Student: The target is a bacterial DUF3795 domain-containing protein: MTDKMVAFCGICCTDCPAYIATQKDDEVEKRKVAEQWSKFSPEKPPLKPEEVECDGCFSISGRLFNYCKECQIRKCGLEKGVKNCAYCDEYLCDKLEKFFTQFPDVKKNLEEIRRSL

The starting antibody Fv, numbered sequentially along each chain, is: VH: QVQLVQSGAEVKKPGASVKVSCKASGYTYDFLNISWVRQAPGQGIEWMGWILDQYDLINYAQKVQGRVTMTTDRSTSTAYMDLRSLRSDDTAVYYCARIGIASISGNKLYVTIRVWGQGTTVTVSS VL: DVVMTQSPLSLPVTLGQPASISCRSSQSLVASEGEILVNWFQQRPGQSPRRLIYKVSERDSGVPDRFSGSGSGTDFTLKISRVEAEDVGFYYCMQNLQDPHTFGGGTKVEIK

Structure prediction before any mutation:
């Protein structure tokens, strides 16, 4: 692991336990993540270790956690071809504003990047 | 906010090669995800291929495969399209275009064309 | 290869009036997740193309809301609700569901 990976939305993928377990090819850690994350959606079947595999927000491989596959911010960033939303000409679009309402601490990551631009 | 500036017009003889450059301006453009298309005089637009520099993926149109090489140089923010064994029907305006990923559906990756360069006229004549 | 057939080839219009351009594909352009992978480009005289619409109906940044796209399966339409002088030029549909990406033959829009 060589560099910090800030996702399109500002979440740090390199701090994500699913990403870390996937890059280490660590089946024990994948199982722990699957058990822990299954608690957030008890109405759904428990997650299997392979279902939490994730190569990060920018990955176009099949190894993405389902939330990332369905994320509208990720889909927009991929379509625009931007490094992350800090680099987007439409920064603080409606998608980001809605996301930051739920995750206000993540906004700081993108704001810091924008100040350095 | 990335602009694409292409190299100037070229006049070539059949059998020669041409290398068109496409420079991305802007210090925030770390990767060169580029599609190449061409438009012959009075004709429609023909896709030649794309390079997703970010992912080390290249996809050439079958019609030009074997004659085309698409490369990038991140240190100069420049993409290149090298077309070899030129024929008179290669006469066209060649465009580079910034691309993105429109959709990932199943195992398929769908690439879209967004922002176009100004075009480079290549004339192949004896 | 997917064939994209545009009509009309030439579309003389009156300023302020609506205009409609059709594009028909030789096969369905619906991806497995339901996205319809059709794009519309505008090429003004002497200029490079500009994307107007992607994924059948999504308007690109900075494109006026008088432009709209619609369609399903194999039949797609670009509409201009009120044509302005700056709308003169060629319009192309493009599919990006299958390689090679293929374009329609173009529609020339000009003011009467």
């Amino acid at each position: 692991m060589t560099d910090k990976m800030v996702a399109f939305c500002g979440i740090c993928c390199t701090d994500c336990p699913a990403y870390i377990a996937t890059q280490k090819d660590d089946e024990v850690e994948k199982r722990k993540v699957a058990e822990q994350w299954s608690k957030f959606s008890p109405e759904k079947p428990p997650l299997k270790p392979e279902e939490v595999e994730c190569d990060g927000c920018f990955s176009i491989s099949g190894r993405l956690f389902n939330y990332c596959k369905e994320c509208q911010i990720r889909k927009c960033g991929l379509e625009k071809g931007v490094k992350n939303c800090a680099y987007c000409d439409e920064y603080l679009c409606d998608k980001l504003e809605k996301f930051f309402t739920q995750f206000p601490d993540v906004k700081k990551n993108l704001e810091e990047i924008r100040r350095s631009l | 906010q990335v602009q694409l500036v292409q190299s100037g017009a070229e006049v070539k003889k059949p059998g020669a090669s041409v290398k068109v450059s496409c420079k991305a301006s802007g210090y925030t453009y770390d990767f060169l995800n580029i599609s190449w298309v061409r438009q012959a005089p009075g004709q429609g637009i023909e896709w030649m291929g794309w390079i997703l520099d970010q992912y080390d993926l290249i996809n050439y149109a079958q019609k030009v495969q074997g004659r085309v090489t698409m490369t990038t140089d991140r240190s100069t923010s420049t993409a290149y399209m090298d077309l070899r064994s030129l024929r008179s029907d290669d006469t066209a305006v060649y465009y580079c275009a910034r691309i993105g990923i429109a959709s990932i559906s199943g195992n398929k990756l769908y690439v879209t064309i967004r922002v176009w360069g100004q075009g480079t006229t290549v004339t192949v004549s004896s | 290869d997917v064939v994209m057939t545009q009509s009309p080839l030439s579309l003389p219009v009156t300023l302020g009036q609506p205009a409609s351009i059709s594009c028909r594909s030789s096969q369905s352009l619906v991806a497995s997740e339901g996205e319809i992978l059709v794009n519309w480009f505008q090429q003004r005289p002497g200029q490079s193309p500009r994307r107007l619409i992607y994924k059948v109906s999504e308007r690109d940044s900075g494109v006026p809301d008088r432009f709209s796209g619609s369609g399903s399966g194999t039949d797609f339409t670009l509409k201009i609700s009120r044509v302005e002088a700056e709308d003169v030029g060629f319009y192309y549909c493009m599919q990006n569901l299958q390689d090679p990406h293929t374009f329609g033959g173009g529609t020339k829009v000009e003011i009467k």

Tutor: Every structure here, and every gain, loss or tie, is computed rather than measured.

Student: Should H:A102→V be avoided?

Tutor: Not necessarily; it's predicted to be neutral. In CDR-H3, alanine grazes target E79 and valine packs against it, but L:Y54 loses its own packing there, perhaps cancelling the gain. We keep the starting design.

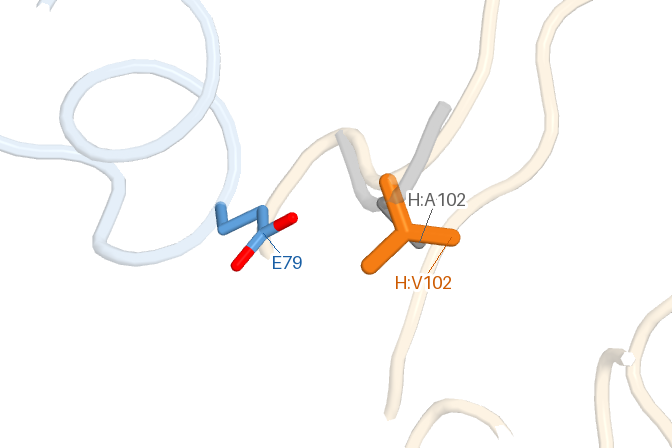
H:A102→V beside target E79, with the old side chain gray, the new one orange and target residues blue. Only one of the repeated predictions is pictured each time, with dashes for its possible hydrogen bonds; the discussion ignores those that don't recur across predictions.

Student: Does the H:Y55→I/H:I101→K/L:Y54→K mutant outperform the working design?

Tutor: No, it's predicted to bind far worse, with no reliable pose. Originally, H:Y55 hydrogen-bonds to target F58's backbone and packs against I60, H:I101 makes backbone bonds with target L78 and E79, and L:Y54 rests against E79. With all three changed, blame can't be assigned.

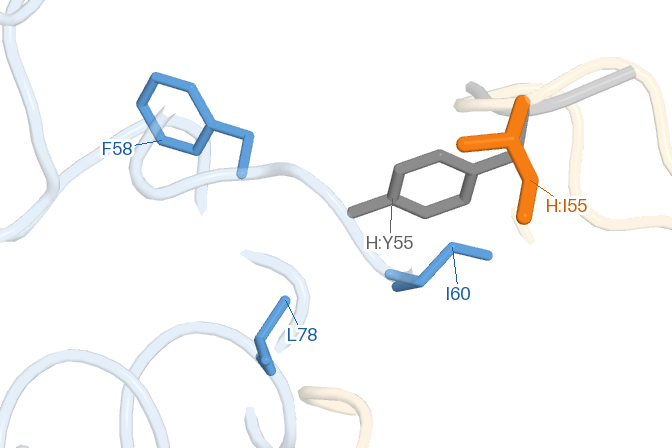
H:Y55→I overlaid on the earlier pose, with target F58, I60 and L78.

Student: What is the expected outcome of H:L109→E?

Tutor: Likely greatly impaired, with no dependable placement. This CDR-H3 leucine lies against target I60, and a charged carboxylate probably suits that hydrophobic spot poorly.

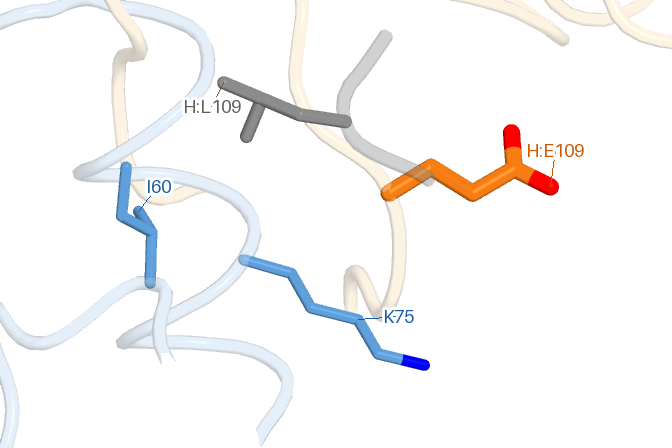
H:L109→E overlaid on the earlier pose, with target I60 and K75.

Student: Should H:L57→F/H:A102→F be avoided?

Tutor: Yes, predicted binding drops sharply and the pose becomes uncertain. The original residues only brush target I60 and E79, respectively. Either ring, or both, may be too bulky.

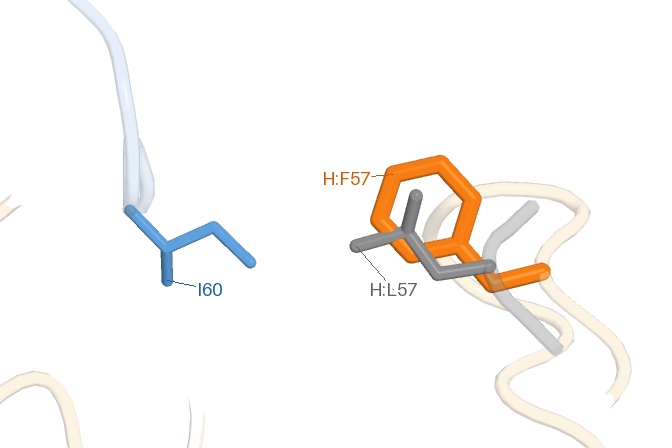
H:L57→F near target I60.

Student: Does H:L57→I/L:Y54→N outperform the working design?

Tutor: Yes, in the predictions, and it becomes the working design. In CDR-H2, H:I57 grazes target I60 as leucine did. In the framework, L:N54 trades ring packing for a hydrogen bond to target E79. That may help, but neither replacement is isolated.

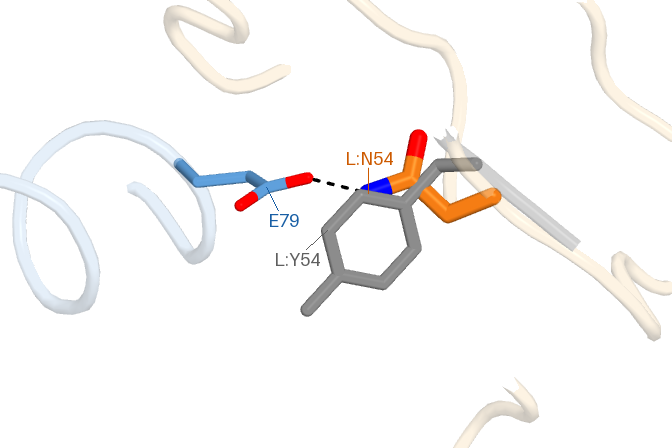
L:Y54→N beside target E79.

Student: What should we expect from H:I99→Y/H:I104→W/L:N54→H?

Tutor: Binding is likely much weaker, and no trustworthy pose emerges. Previously H:I99 skims target G81, H:I104 packs against I60, and L:N54 bonds to E79. Larger rings might crowd the interface, though the culprit is unclear.

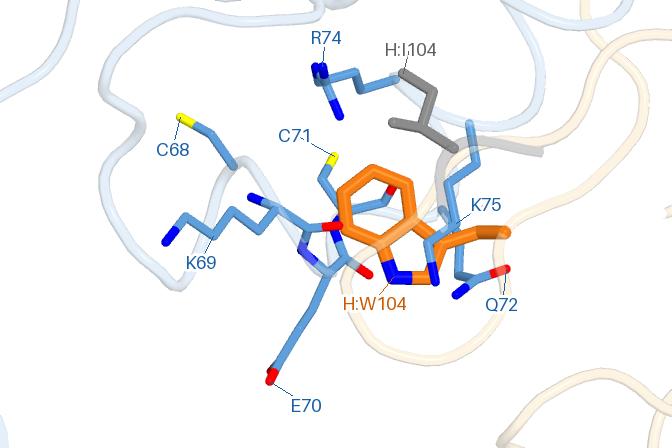
H:I104→W overlaid on the earlier pose, with target C68 through Q72, R74 and K75.

Student: Should H:L109→P be avoided?

Tutor: No, it boosts predicted binding, so we carry it forward. Proline keeps leucine's contact with target I60, and H:N107 now settles against target S61. Unlike glutamate, proline is nonpolar, and its restricted backbone may hold CDR-H3 in a useful shape.

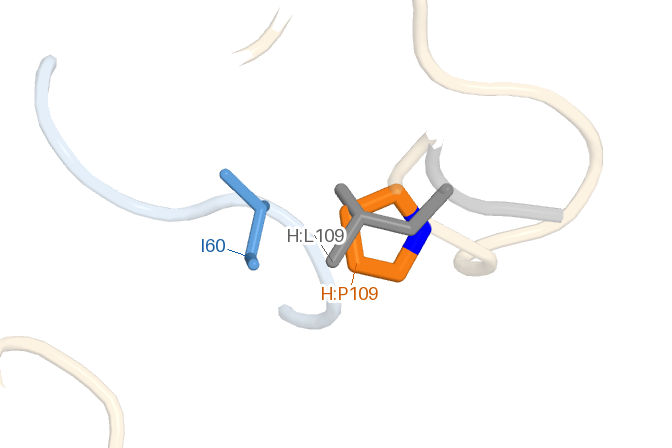
H:L109→P beside target I60.

Student: Does H:A102→V/H:N107→G/L:N54→Y outperform the working design?

Tutor: Yes, it's predicted to, and it takes over. H:V102 turns a glancing contact with target E79 into packing, and the restored L:Y54 packs there in place of asparagine's hydrogen bond. H:G107 gives up packing against target S61, just brushing it and I60.

Elsewhere, H:R114 gains packing against target E79 and a hydrogen bond to its backbone, while H:Q1 makes a backbone bond with target D89. Valine alone was neutral earlier, so its effect may depend on its surroundings, or the other replacements may supply the gain.

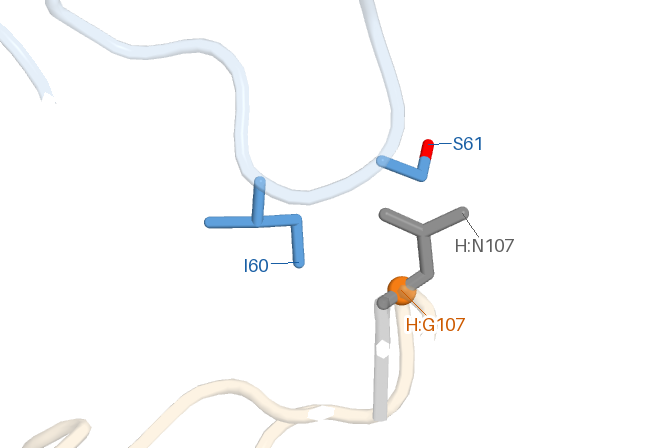
H:N107→G near target I60 and S61.

Student: What is the expected outcome of H:I101→L/H:G107→R?

Tutor: Likely impaired. Leucine preserves isoleucine's backbone bonds and its packing against target L78, and arginine reaches target G62. However, H:V102 loses its packing against target E79, H:I104 loses I60, and L:D60 nears the similarly charged E79. Either replacement could be shifting the loop.

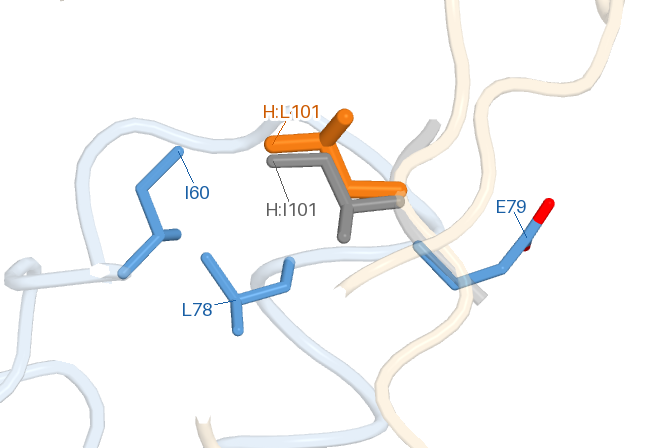
H:I101→L with target I60, L78 and E79.

Student: Should H:T28→R be avoided?

Tutor: Not necessarily; predicted binding is about level, and the working design stays. In CDR-H1, threonine grazes target Y87, and arginine grazes Y87 and L117. Such light contacts probably contribute little.

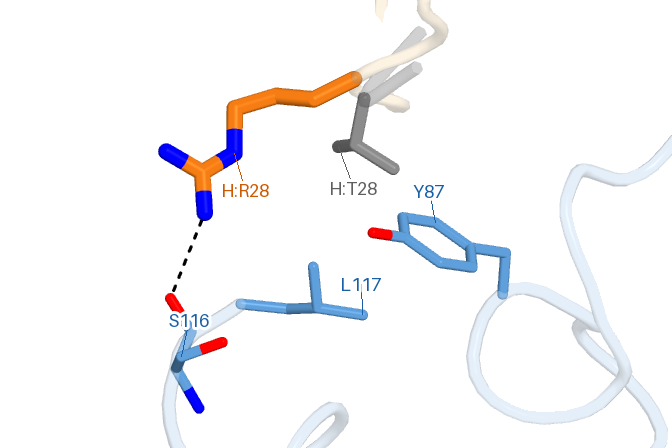
H:T28→R near target Y87, S116 and L117.

Student: Does H:T28→Y/H:I57→L/H:R114→Y outperform the working design?

Tutor: No, it's expected to underperform. The first two positions still only brush target Y87 and I60. H:Y114 merely skims target K80, giving up arginine's packing, backbone bond and salt bridge with E79. L:R51 loses its bridge to E79 too, although L:K55 forms one and L:Y54 adds a hydrogen bond. Losing arginine is a plausible cause, but it isn't tested alone.

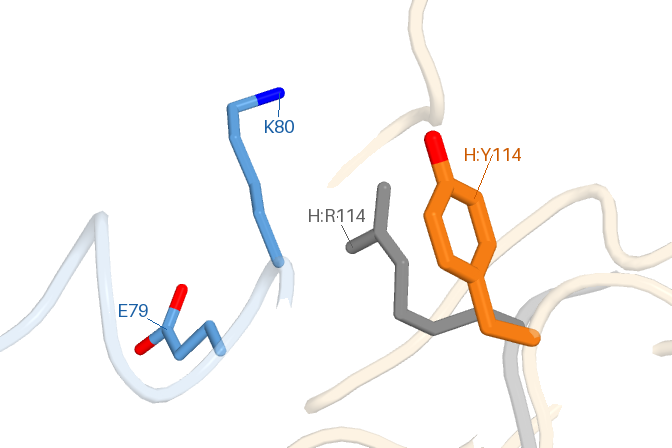
H:R114→Y beside target E79 and K80.

Student: What should we expect from H:I57→V/L:Y54→Q?

Tutor: Likely weaker binding. The shorter valine loses the light touch on target I60, and glutamine hydrogen-bonds to target E79 where tyrosine packed. L:K55 gains a salt bridge to E79, but H:R114 loses its bridge, backbone bond and packing there. A hydrogen bond from this light-chain position evidently doesn't guarantee improvement.

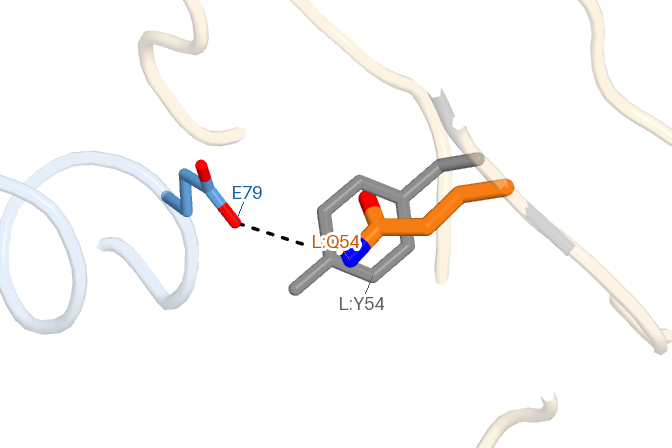
L:Y54→Q beside target E79.

Student: Should L:Y54→S be avoided?

Tutor: Yes, modelled binding drops. Serine hardly reaches target E79, H:R114 loses its packing and backbone bond there, and H:Q1 lets go of target D89. L:K55 gains a salt bridge to E79, but acidic L:E58 also draws near it. This single replacement suggests that the ring supports neighbouring contacts in the working design.

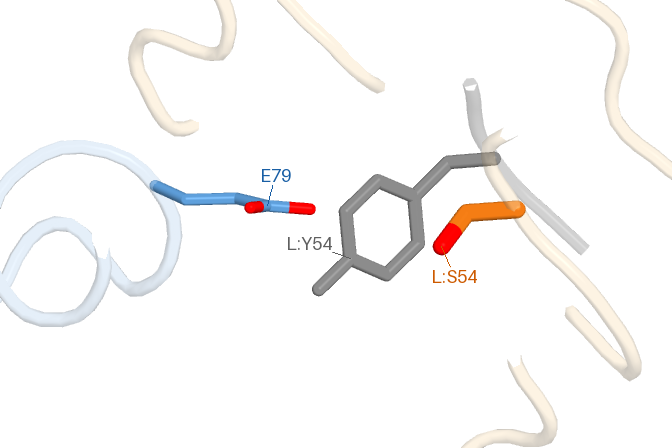
L:Y54→S beside target E79.

Student: Does H:Y55→N/H:G107→L/H:T112→S outperform the working design?

Tutor: No, its predicted binding is far poorer. H:N55 still packs against target I60 but lacks tyrosine's bond to the F58 backbone. H:L107 adds packing against target S61, while H:S112 loses threonine's faint contact with E79. H:V102 and H:R114 also stop packing against E79, and L:D60 approaches its negative charge. No single replacement can be blamed.

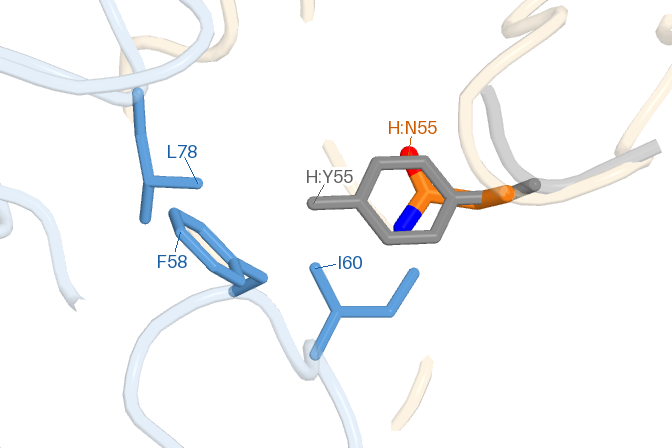
H:Y55→N with target F58, I60 and L78.

Student: What is the expected outcome of H:F31→L/H:G100→R/H:R114→K?

Tutor: Likely severely impaired, with no credible pose. In the working design, H:F31 packs against target K83, H:G100 skims L78 and E79, and H:R114 grips E79. Arginine may not fit in glycine's place, and lysine keeps the charge with fewer hydrogen-bonding options, but these effects can't be separated.

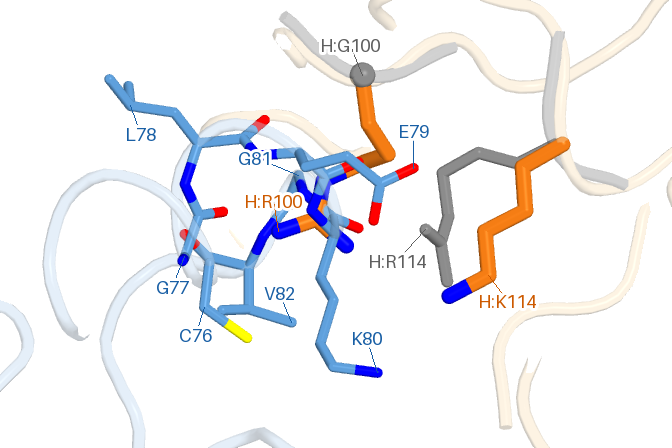
H:R114→K/H:G100→R overlaid on the earlier pose, with target C76 through V82.

Student: Which design comes out best overall?

Tutor: The one carrying H:L57→I/H:A102→V/H:N107→G/H:L109→P, with L:Y54 restored. It's predicted to bind far better than the start, with moderate confidence in its interface: VH: QVQLVQSGAEVKKPGASVKVSCKASGYTYDFLNISWVRQAPGQGIEWMGWILDQYDIINYAQKVQGRVTMTTDRSTSTAYMDLRSLRSDDTAVYYCARIGIVSISGGKPYVTIRVWGQGTTVTVSS VL: DVVMTQSPLSLPVTLGQPASISCRSSQSLVASEGEILVNWFQQRPGQSPRRLIYKVSERDSGVPDRFSGSGSGTDFTLKISRVEAEDVGFYYCMQNLQDPHTFGGGTKVEIK

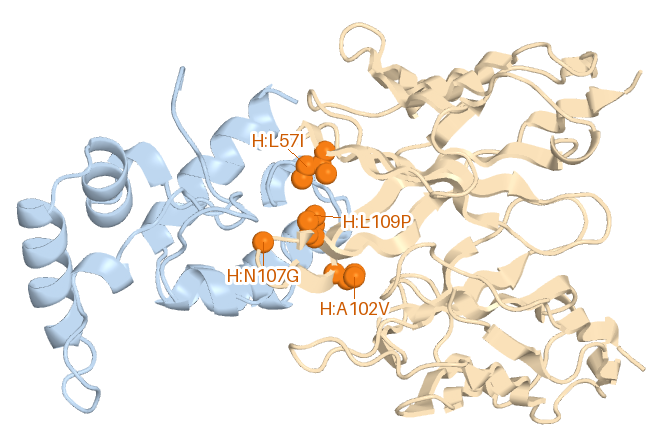
The final complex, with the target pale blue, the binder pale orange and side chains differing from the start as orange spheres.

Student: What does this target want from a binder?

Tutor: The predictions favor covering two main patches. On the target's helix, E79 takes positive partners, H:R114 and L:R51, with packing from H:V102 and L:Y54. H:I101 adds backbone bonds and hydrophobic contact with L78. On the target's loop, I60 suits nonpolar H:I104 and H:P109, plus H:Y55, which also bonds to F58's backbone. At the edges, aromatic H:Y29 and H:F31 meet target V82 and K83, while H:Q1 and L:S61 hydrogen-bond to D89 and E90.

The clearest things to avoid are glutamate at H:109 and serine at L:54. Bulkier residues at H:99, H:100, H:104 or H:107, phenylalanine at H:57 or H:102, and replacing H:Y55 or H:R114 also look unfavorable, though that evidence comes only from combined replacements.